Nanobody variants against an ACT domain-containing protein from Acuticoccus sediminis

Target sequence: MNIIRFLSQDPTDDVMKVLGCLRRMNFALHDLTVTPGGGGRFRVRLEYEPDGILSADTFVARVATFHGIESVAASVVGSEEATLVAAPACGMAATARGAARGG

Starting nanobody (VHH): QVQLVETGGGLVQAGGSLRLSCVASGGTLSNYNVGWFRQAPGKERDFVAGILADDGSTYYQDSVKGRFTISRDNAKNTVYLQMNSLKPEDTAVYYCKARKPSPDIFERGPLVWGRGTLVTVSS

Computed backbone of the complex, before any changes:
């Protein structure tokens, strides 16, 4: 079981893009969690099973290229060790959207 | 369920070319994500190239980029692997794998492997 984590200021849009990618690669979704992370960002965590034609690394690399997705980390269940692909969206420091972000 | 047969393997000198074919029966391969994998003696099966059903996107292992090309001919129900500039380290049994994308994101579609075709690249 594999895990991908990332930060998002617009999780509705970003989660849809990531799930679309997961579906095209024929990976199975097992769990999806979105929680407030502070600073106008949400923490997103997916558990999935990567038994398709493509590798989990290919999926993670693709997600890391999506605009607006930050701090991508990958691990396996029972290990939270991260593979970071840092391509932070420019100008995102301290910016919050209008809705409350505390939780 | 679809069944897969690989053909086109053989002995070739380094620098040469081969084209492998993955021919499907019992179903339409165009609805499947298809990949080529290879297994050298004493090694695990390793990804080589893949082609997705929905938009035809292709993906390659770094060691074969620029040398190998995966393609699909829906009229012949066949996926090809064109292998150019072959090296001795490309020697392996090559397998075709197909998986139909599931409309249910919580499940994986059916999986089929072919039986493999041997490629030997002599120095």
């Amino acid at each position: 079981m594999n895990i991908i984590r990332f930060l998002s200021q617009d999780p509705t849009d970003d989660v849809m893009k990531v799930l679309g990618c997961l579906r095209r690669m024929n990976f199975a979704l097992h769990d999806l969690t979105v929680t407030p992370g502070g600073g106008g960002r949400f923490r997103v965590r997916l558990e999935y099973e990567p038994d398709g034609i493509l590798s989990a690394d290919t999926f993670v690399a693709r997600v890391a290229t999506f605009h607006g997705i930050e701090s991508v980390a990958a691990s396996v269940v029972g290990s939270e060790e991260a593979t970071l692909v840092a391509a932070p969206a420019c100008g995102m420091a301290a910016t919050a959207r209008g809705a409350a972000r505390g939780g | 369920q679809v069944q897969l047969v690989e053909t086109g393997g053989g002995l070739v000198q380094a620098g040469g070319s081969l084209r492998l074919s993955c021919v499907a029966s019992g179903g339409t391969l165009s609805n499947y994500n298809v990949g080529w994998f290879r297994q050298a003696p004493g090694k695990e099966r390793d990804f080589v190239a893949g082609i997705l059903a929905d938009d035809g996107s292709t993906y390659y292992q770094d060691s074969v980029k620029g040398r190998f090309t995966i393609s699909r001919d829906n009229a012949k129900n066949t996926v090809y692997l064109q292998m150019n500039s072959l090296k001795p380290e490309d020697t392996a049994v090559y397998y075709c794998k197909a998986r139909k994308p599931s409309p249910d994101i919580f499940e994986r579609g059916p999986l089929v492997w072919g039986r493999g075709t041997l490629v030997t690249v002599s120095s």

The site on the target comprised a helix carrying L19 and L22 to M25, the loop and strand from N26 to L29, and a stretch from E49 through a loop (P50 to L54) into another helix. Numbering is sequential along each chain and follows no antibody scheme.

In the starting nanobody, CDR3 reached target L19, N26, A28, L29 and the acidic E49 and D51. Binder N33, F37 and K97 surrounded target I53, while binder F47, L52 and Y59 lay against target L54. All structures and binding effects here came from computation, not experiment. Each variant was made from, and compared with, the baseline, meaning the best design up to that point.

V34N, in CDR1, was predicted to bind worse. The valine had only grazed target I53, and the variant could not be placed reliably on the target. This position usually faces the nanobody core, so a polar amide may have unsettled the fold.

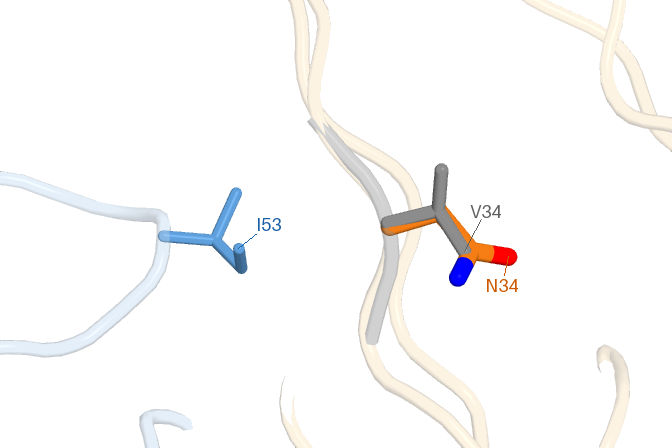
V34N beside target I53, with the old side chain in gray, the new one in orange and the target in blue. Each close-up shows one of several predicted models, with close polar atoms joined by dashes; the text follows the consensus of the predictions, so the two can differ.

V34I left predicted binding essentially unchanged, and V34 stayed. Isoleucine made the same marginal contact with target I53, suggesting that the position accepted a larger hydrophobic residue without profiting from it.

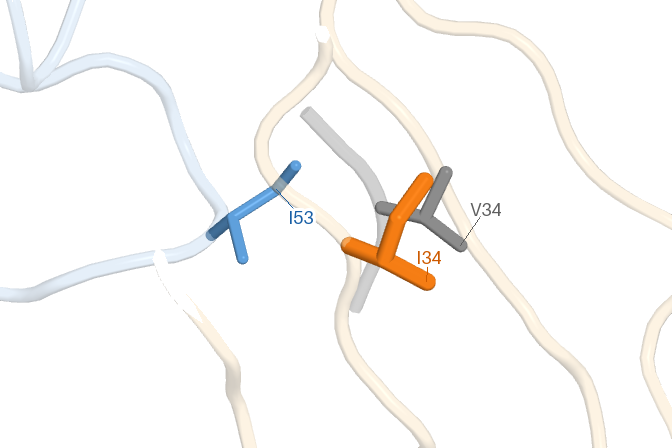
V34I beside target I53.

P103L, in CDR3, made no appreciable difference to the modelled interaction and was not kept. The proline had just brushed target R23, so there was apparently little to lose when leucine found no lasting contact.

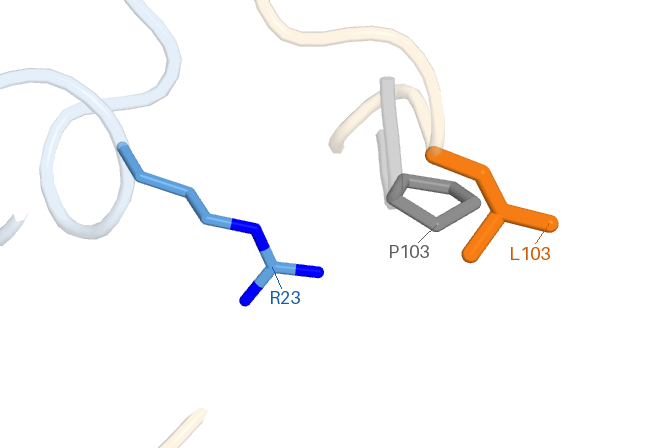
P103L near target R23.

G35D, in CDR1, reduced predicted binding. The glycine had sat at the edge of target I53, and with aspartate no dependable binding arrangement emerged. There may have been no room for a charged side chain so near this hydrophobic residue.

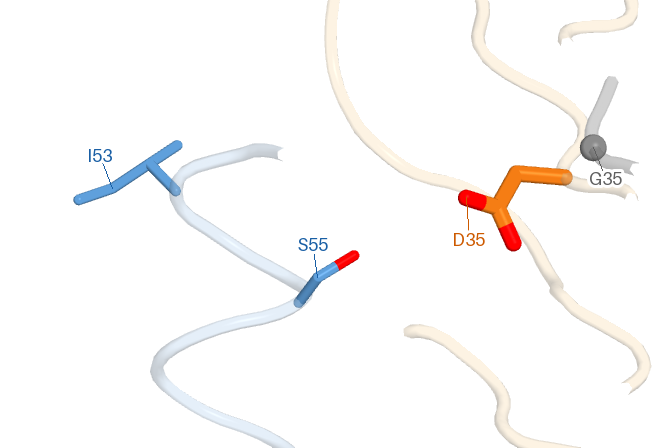
G35D with target I53 and S55.

Y59D+S102G strengthened the modelled interaction and became the baseline. In CDR2, Y59 had rested on target L54 and T58, whereas the shorter aspartate lay against T58 and hydrogen-bonded to it. In CDR3, the backbone hydrogen bond of position 102 moved from target N26 to R23. Further hydrogen bonds joined binder S57 to target R62 and the binder D104 backbone to target R23. A carboxylate suits a threonine hydroxyl, and glycine may have let the loop settle, but neither swap was tested alone.

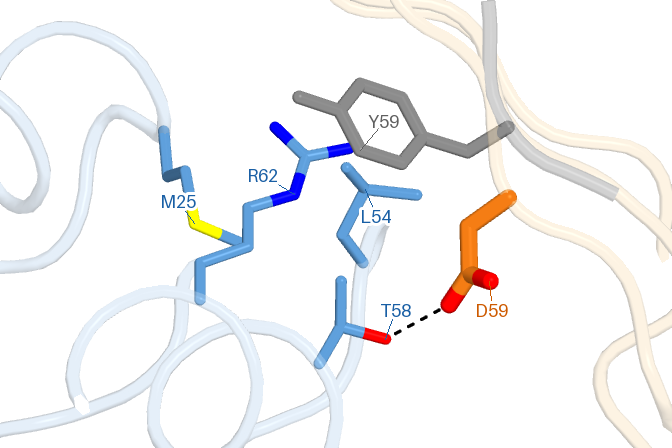
Y59D among target M25, L54, T58 and R62.

With G102E, the modelled interaction got weaker. Glutamate only skimmed target R23 and N26, and the backbones of binder residues 102 and 104 both lost their hydrogen bonds to R23. This turn probably needed a small or flexible residue to bring its backbone close.

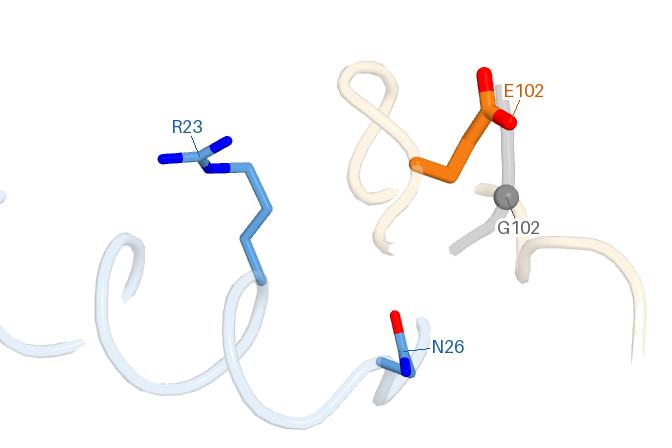
G102E with target R23 and N26.

S57A+K97A was predicted to bind worse. In CDR2, losing the serine hydroxyl removed the hydrogen bond to target R62. In CDR3, alanine hardly reached target I53, against which the long lysine chain had lain. Binder L52 picked up a contact with target R62, evidently too little to compensate. Either truncation, or both, could have been responsible.

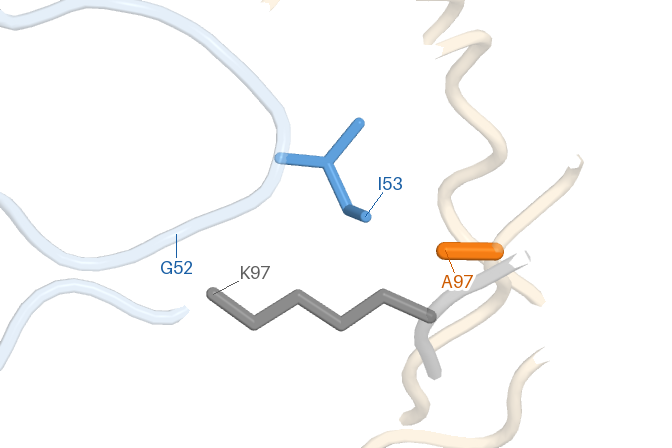
K97A with target G52 and I53.

L52Y, in CDR2, lowered predicted binding. Leucine had contacted target L54, and tyrosine added R24 and M25. Its neighbours changed partners: binder S57 went from target R62 to R24, and binder D59 exchanged its hydrogen bond to target T58 for a salt bridge with R62. Binder R108 also gained a bond to the target D51 backbone. The bulky ring may have displaced a polar arrangement worth more than the added contacts.

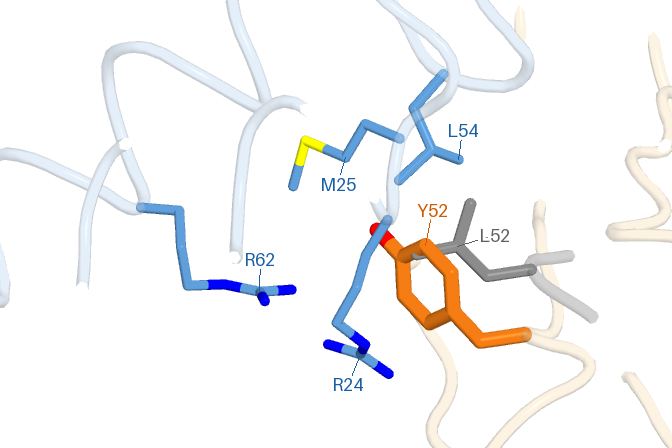
L52Y among target R24, M25, L54 and R62.

P101I, in CDR3, improved predicted binding greatly and was carried forward. Proline had made only glancing contact with target R23 and N26, while isoleucine settled against N26. Binder N33 switched its hydrogen bond from the target R24 backbone to D51, binder D54 lost a salt bridge with target R24, and binder R99 came away from target N26. These exchanges do not obviously explain so large a gain. Release from proline's rigid backbone may have let the loop fit better.

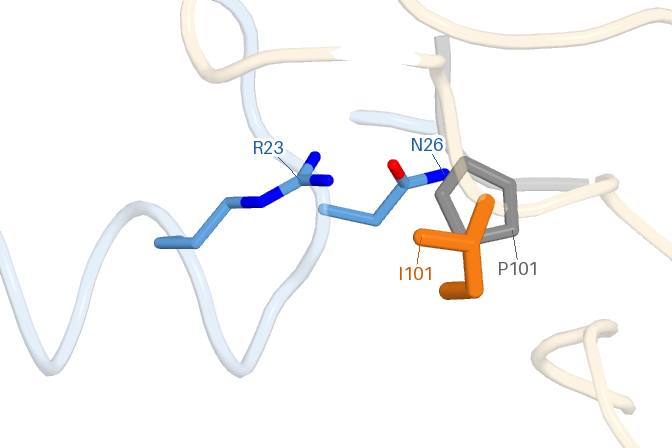
P101I with target R23 and N26.

I105A+F106L made the modelled interaction far weaker. In CDR3, I105 had nestled among target L19, L22, R23 and L29 and formed a backbone-to-backbone hydrogen bond with L29, which F106 also covered. Alanine reached only target A28, and leucine held no stable contact. Binder D104 lost its bond to target R23, binder R108 shifted from target A28 to N26, and binder L111 met target G52. Together the swaps appeared to remove the loop's hydrophobic anchor.

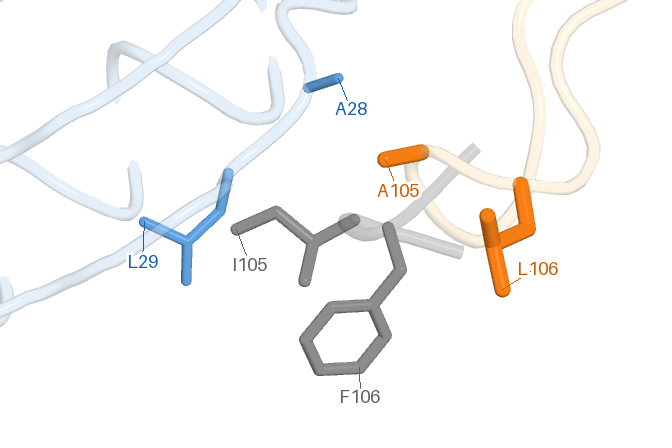
I105A+F106L with target A28 and L29.

For I101Y+R108H, both in CDR3, predicted binding was about the same, so the baseline stood. Tyrosine kept the contact with target N26, added R23 and R24, and hydrogen-bonded to the R24 backbone. Histidine gave up arginine's salt bridge with target E49, but bonded to the backbones of N26, E49 and P50 and lay against F27, A28, E49 and D51. The swaps may each have been neutral or may have cancelled out.

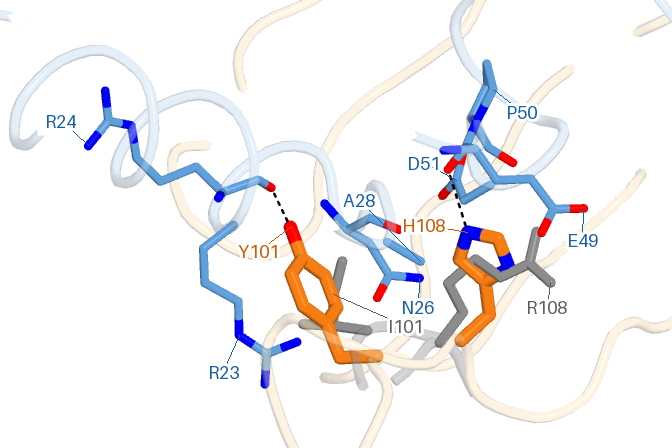
I101Y+R108H with target R23, R24, N26, A28 and E49 to D51.

I101P+E107I was predicted to bind far worse. In CDR3, E107 had been on the fringe of target R23, N26 and A28, and isoleucine there had no consistent partner. The restored proline still met target N26, but binder N33 lost its hydrogen bonds to target M25 and D51, and binder D59 left target L54. New contacts from binder F37 to target I53 and from the binder R99 backbone to target N26 did not make up for this. The result fitted the idea that proline constrained the loop unfavorably, although E107I may have contributed.

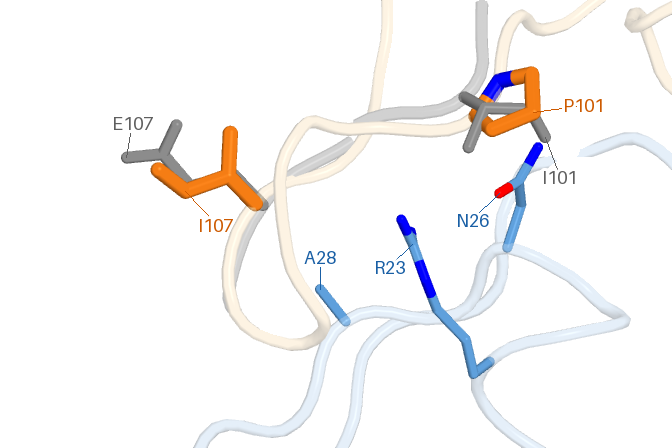
I101P+E107I with target R23, N26 and A28.

D54S, in CDR2, improved predicted binding and joined the baseline. Aspartate had been lying against target R24, by then without a salt bridge. Serine kept that contact and added a hydrogen bond to the R24 backbone. A hydroxyl can donate to a backbone carbonyl, as a carboxylate cannot, which plausibly explained the gain.

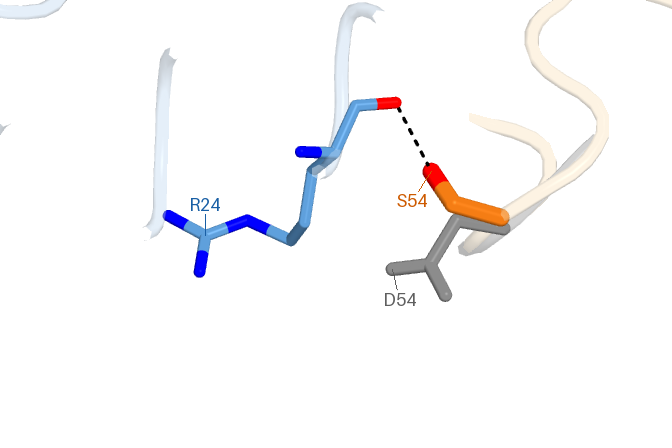
D54S beside target R24.

Predicted binding fell sharply with N33K+R108Y. In CDR1, N33 had hydrogen-bonded to target D51 and the M25 backbone while touching I53. Binder R108 had stretched along target A28, E49 and D51 and bonded to the P50 backbone. The variant gave no trustworthy complex, so its contacts were unknown. Lysine may have been too long, or tyrosine poorly suited to the acidic patch, but their effects could not be separated.

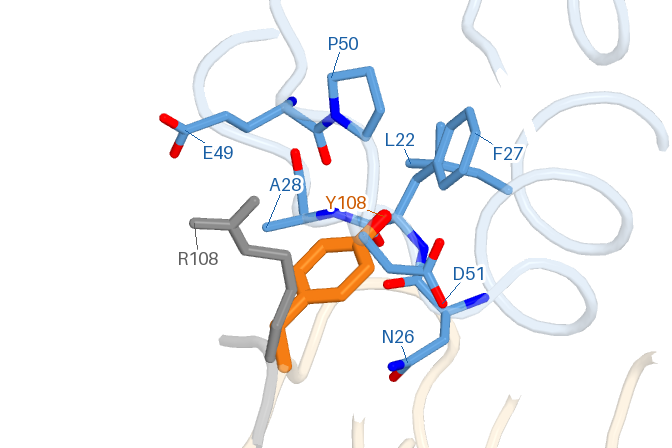
R108Y with target L22, N26 to A28 and E49 to D51.

I105T weakened the modelled interaction. Isoleucine's contacts with target L19, L22 and R23 and its backbone bond to L29 gave way to a faint touch on A28. Threonine is also branched, but was probably too small and polar for this leucine-rich patch. Here position 105 mattered even with F106 intact.

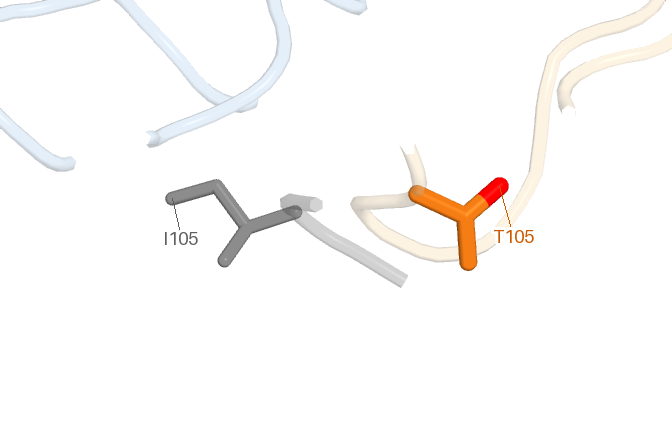
I105T in the binder's CDR3.

K97Q was predicted to bind worse. Glutamine still leaned on target I53 but lost lysine's contact with G52, including the hydrogen bond to its backbone. Lysine's reach and terminal amine seemed to let it engage both residues.

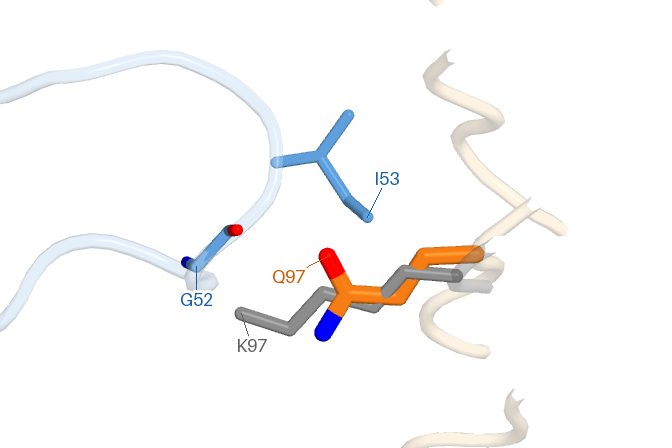
K97Q with target G52 and I53.

The best design overall carried D54S+Y59D+P101I+S102G and was predicted to bind far better than the starting nanobody, with a confidently modelled interface.

Final sequence: QVQLVETGGGLVQAGGSLRLSCVASGGTLSNYNVGWFRQAPGKERDFVAGILASDGSTDYQDSVKGRFTISRDNAKNTVYLQMNSLKPEDTAVYYCKARKIGPDIFERGPLVWGRGTLVTVSS

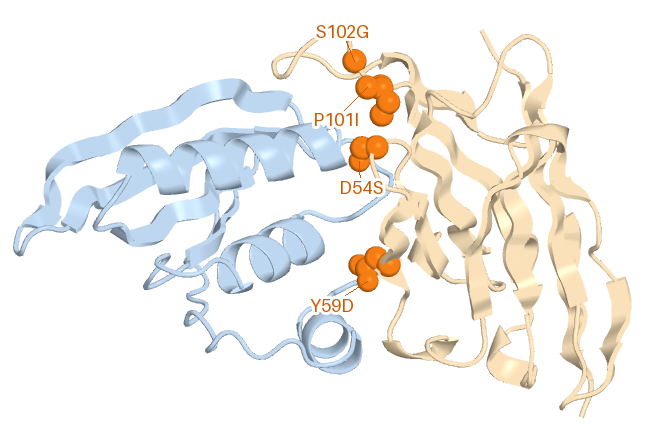
The final complex, with the target in pale blue, the binder in pale orange and the side chains changed by D54S+Y59D+P101I+S102G as orange spheres.

Against this target, the predictions favored a hydrophobic CDR3 anchor, with binder I105 on target L19 and L22 and binder F106 on target L29. They also favored a loop able to offer its backbone to target R23 and N26, with isoleucine rather than proline at 101 and glycine at 102. The target stretch from E49 to I53 was held by a compact amide at binder 33 and the long basic side chains of K97, R99 and R108, although histidine at 108 was tolerated alongside I101Y. In CDR2, the preferred arrangement was leucine at 52 against target L54, with small polar S54, S57 and D59 bonding to target R24, R62 and T58, respectively. The support for S57 and D59 came from paired swaps.

The predictions argued against a polar residue at binder 34, an acidic one at 35 or 102, a bulky ring at 52, and shorter side chains at 97 or 105. Extra contacts alone did not guarantee stronger predicted binding, particularly when they displaced existing hydrogen bonds.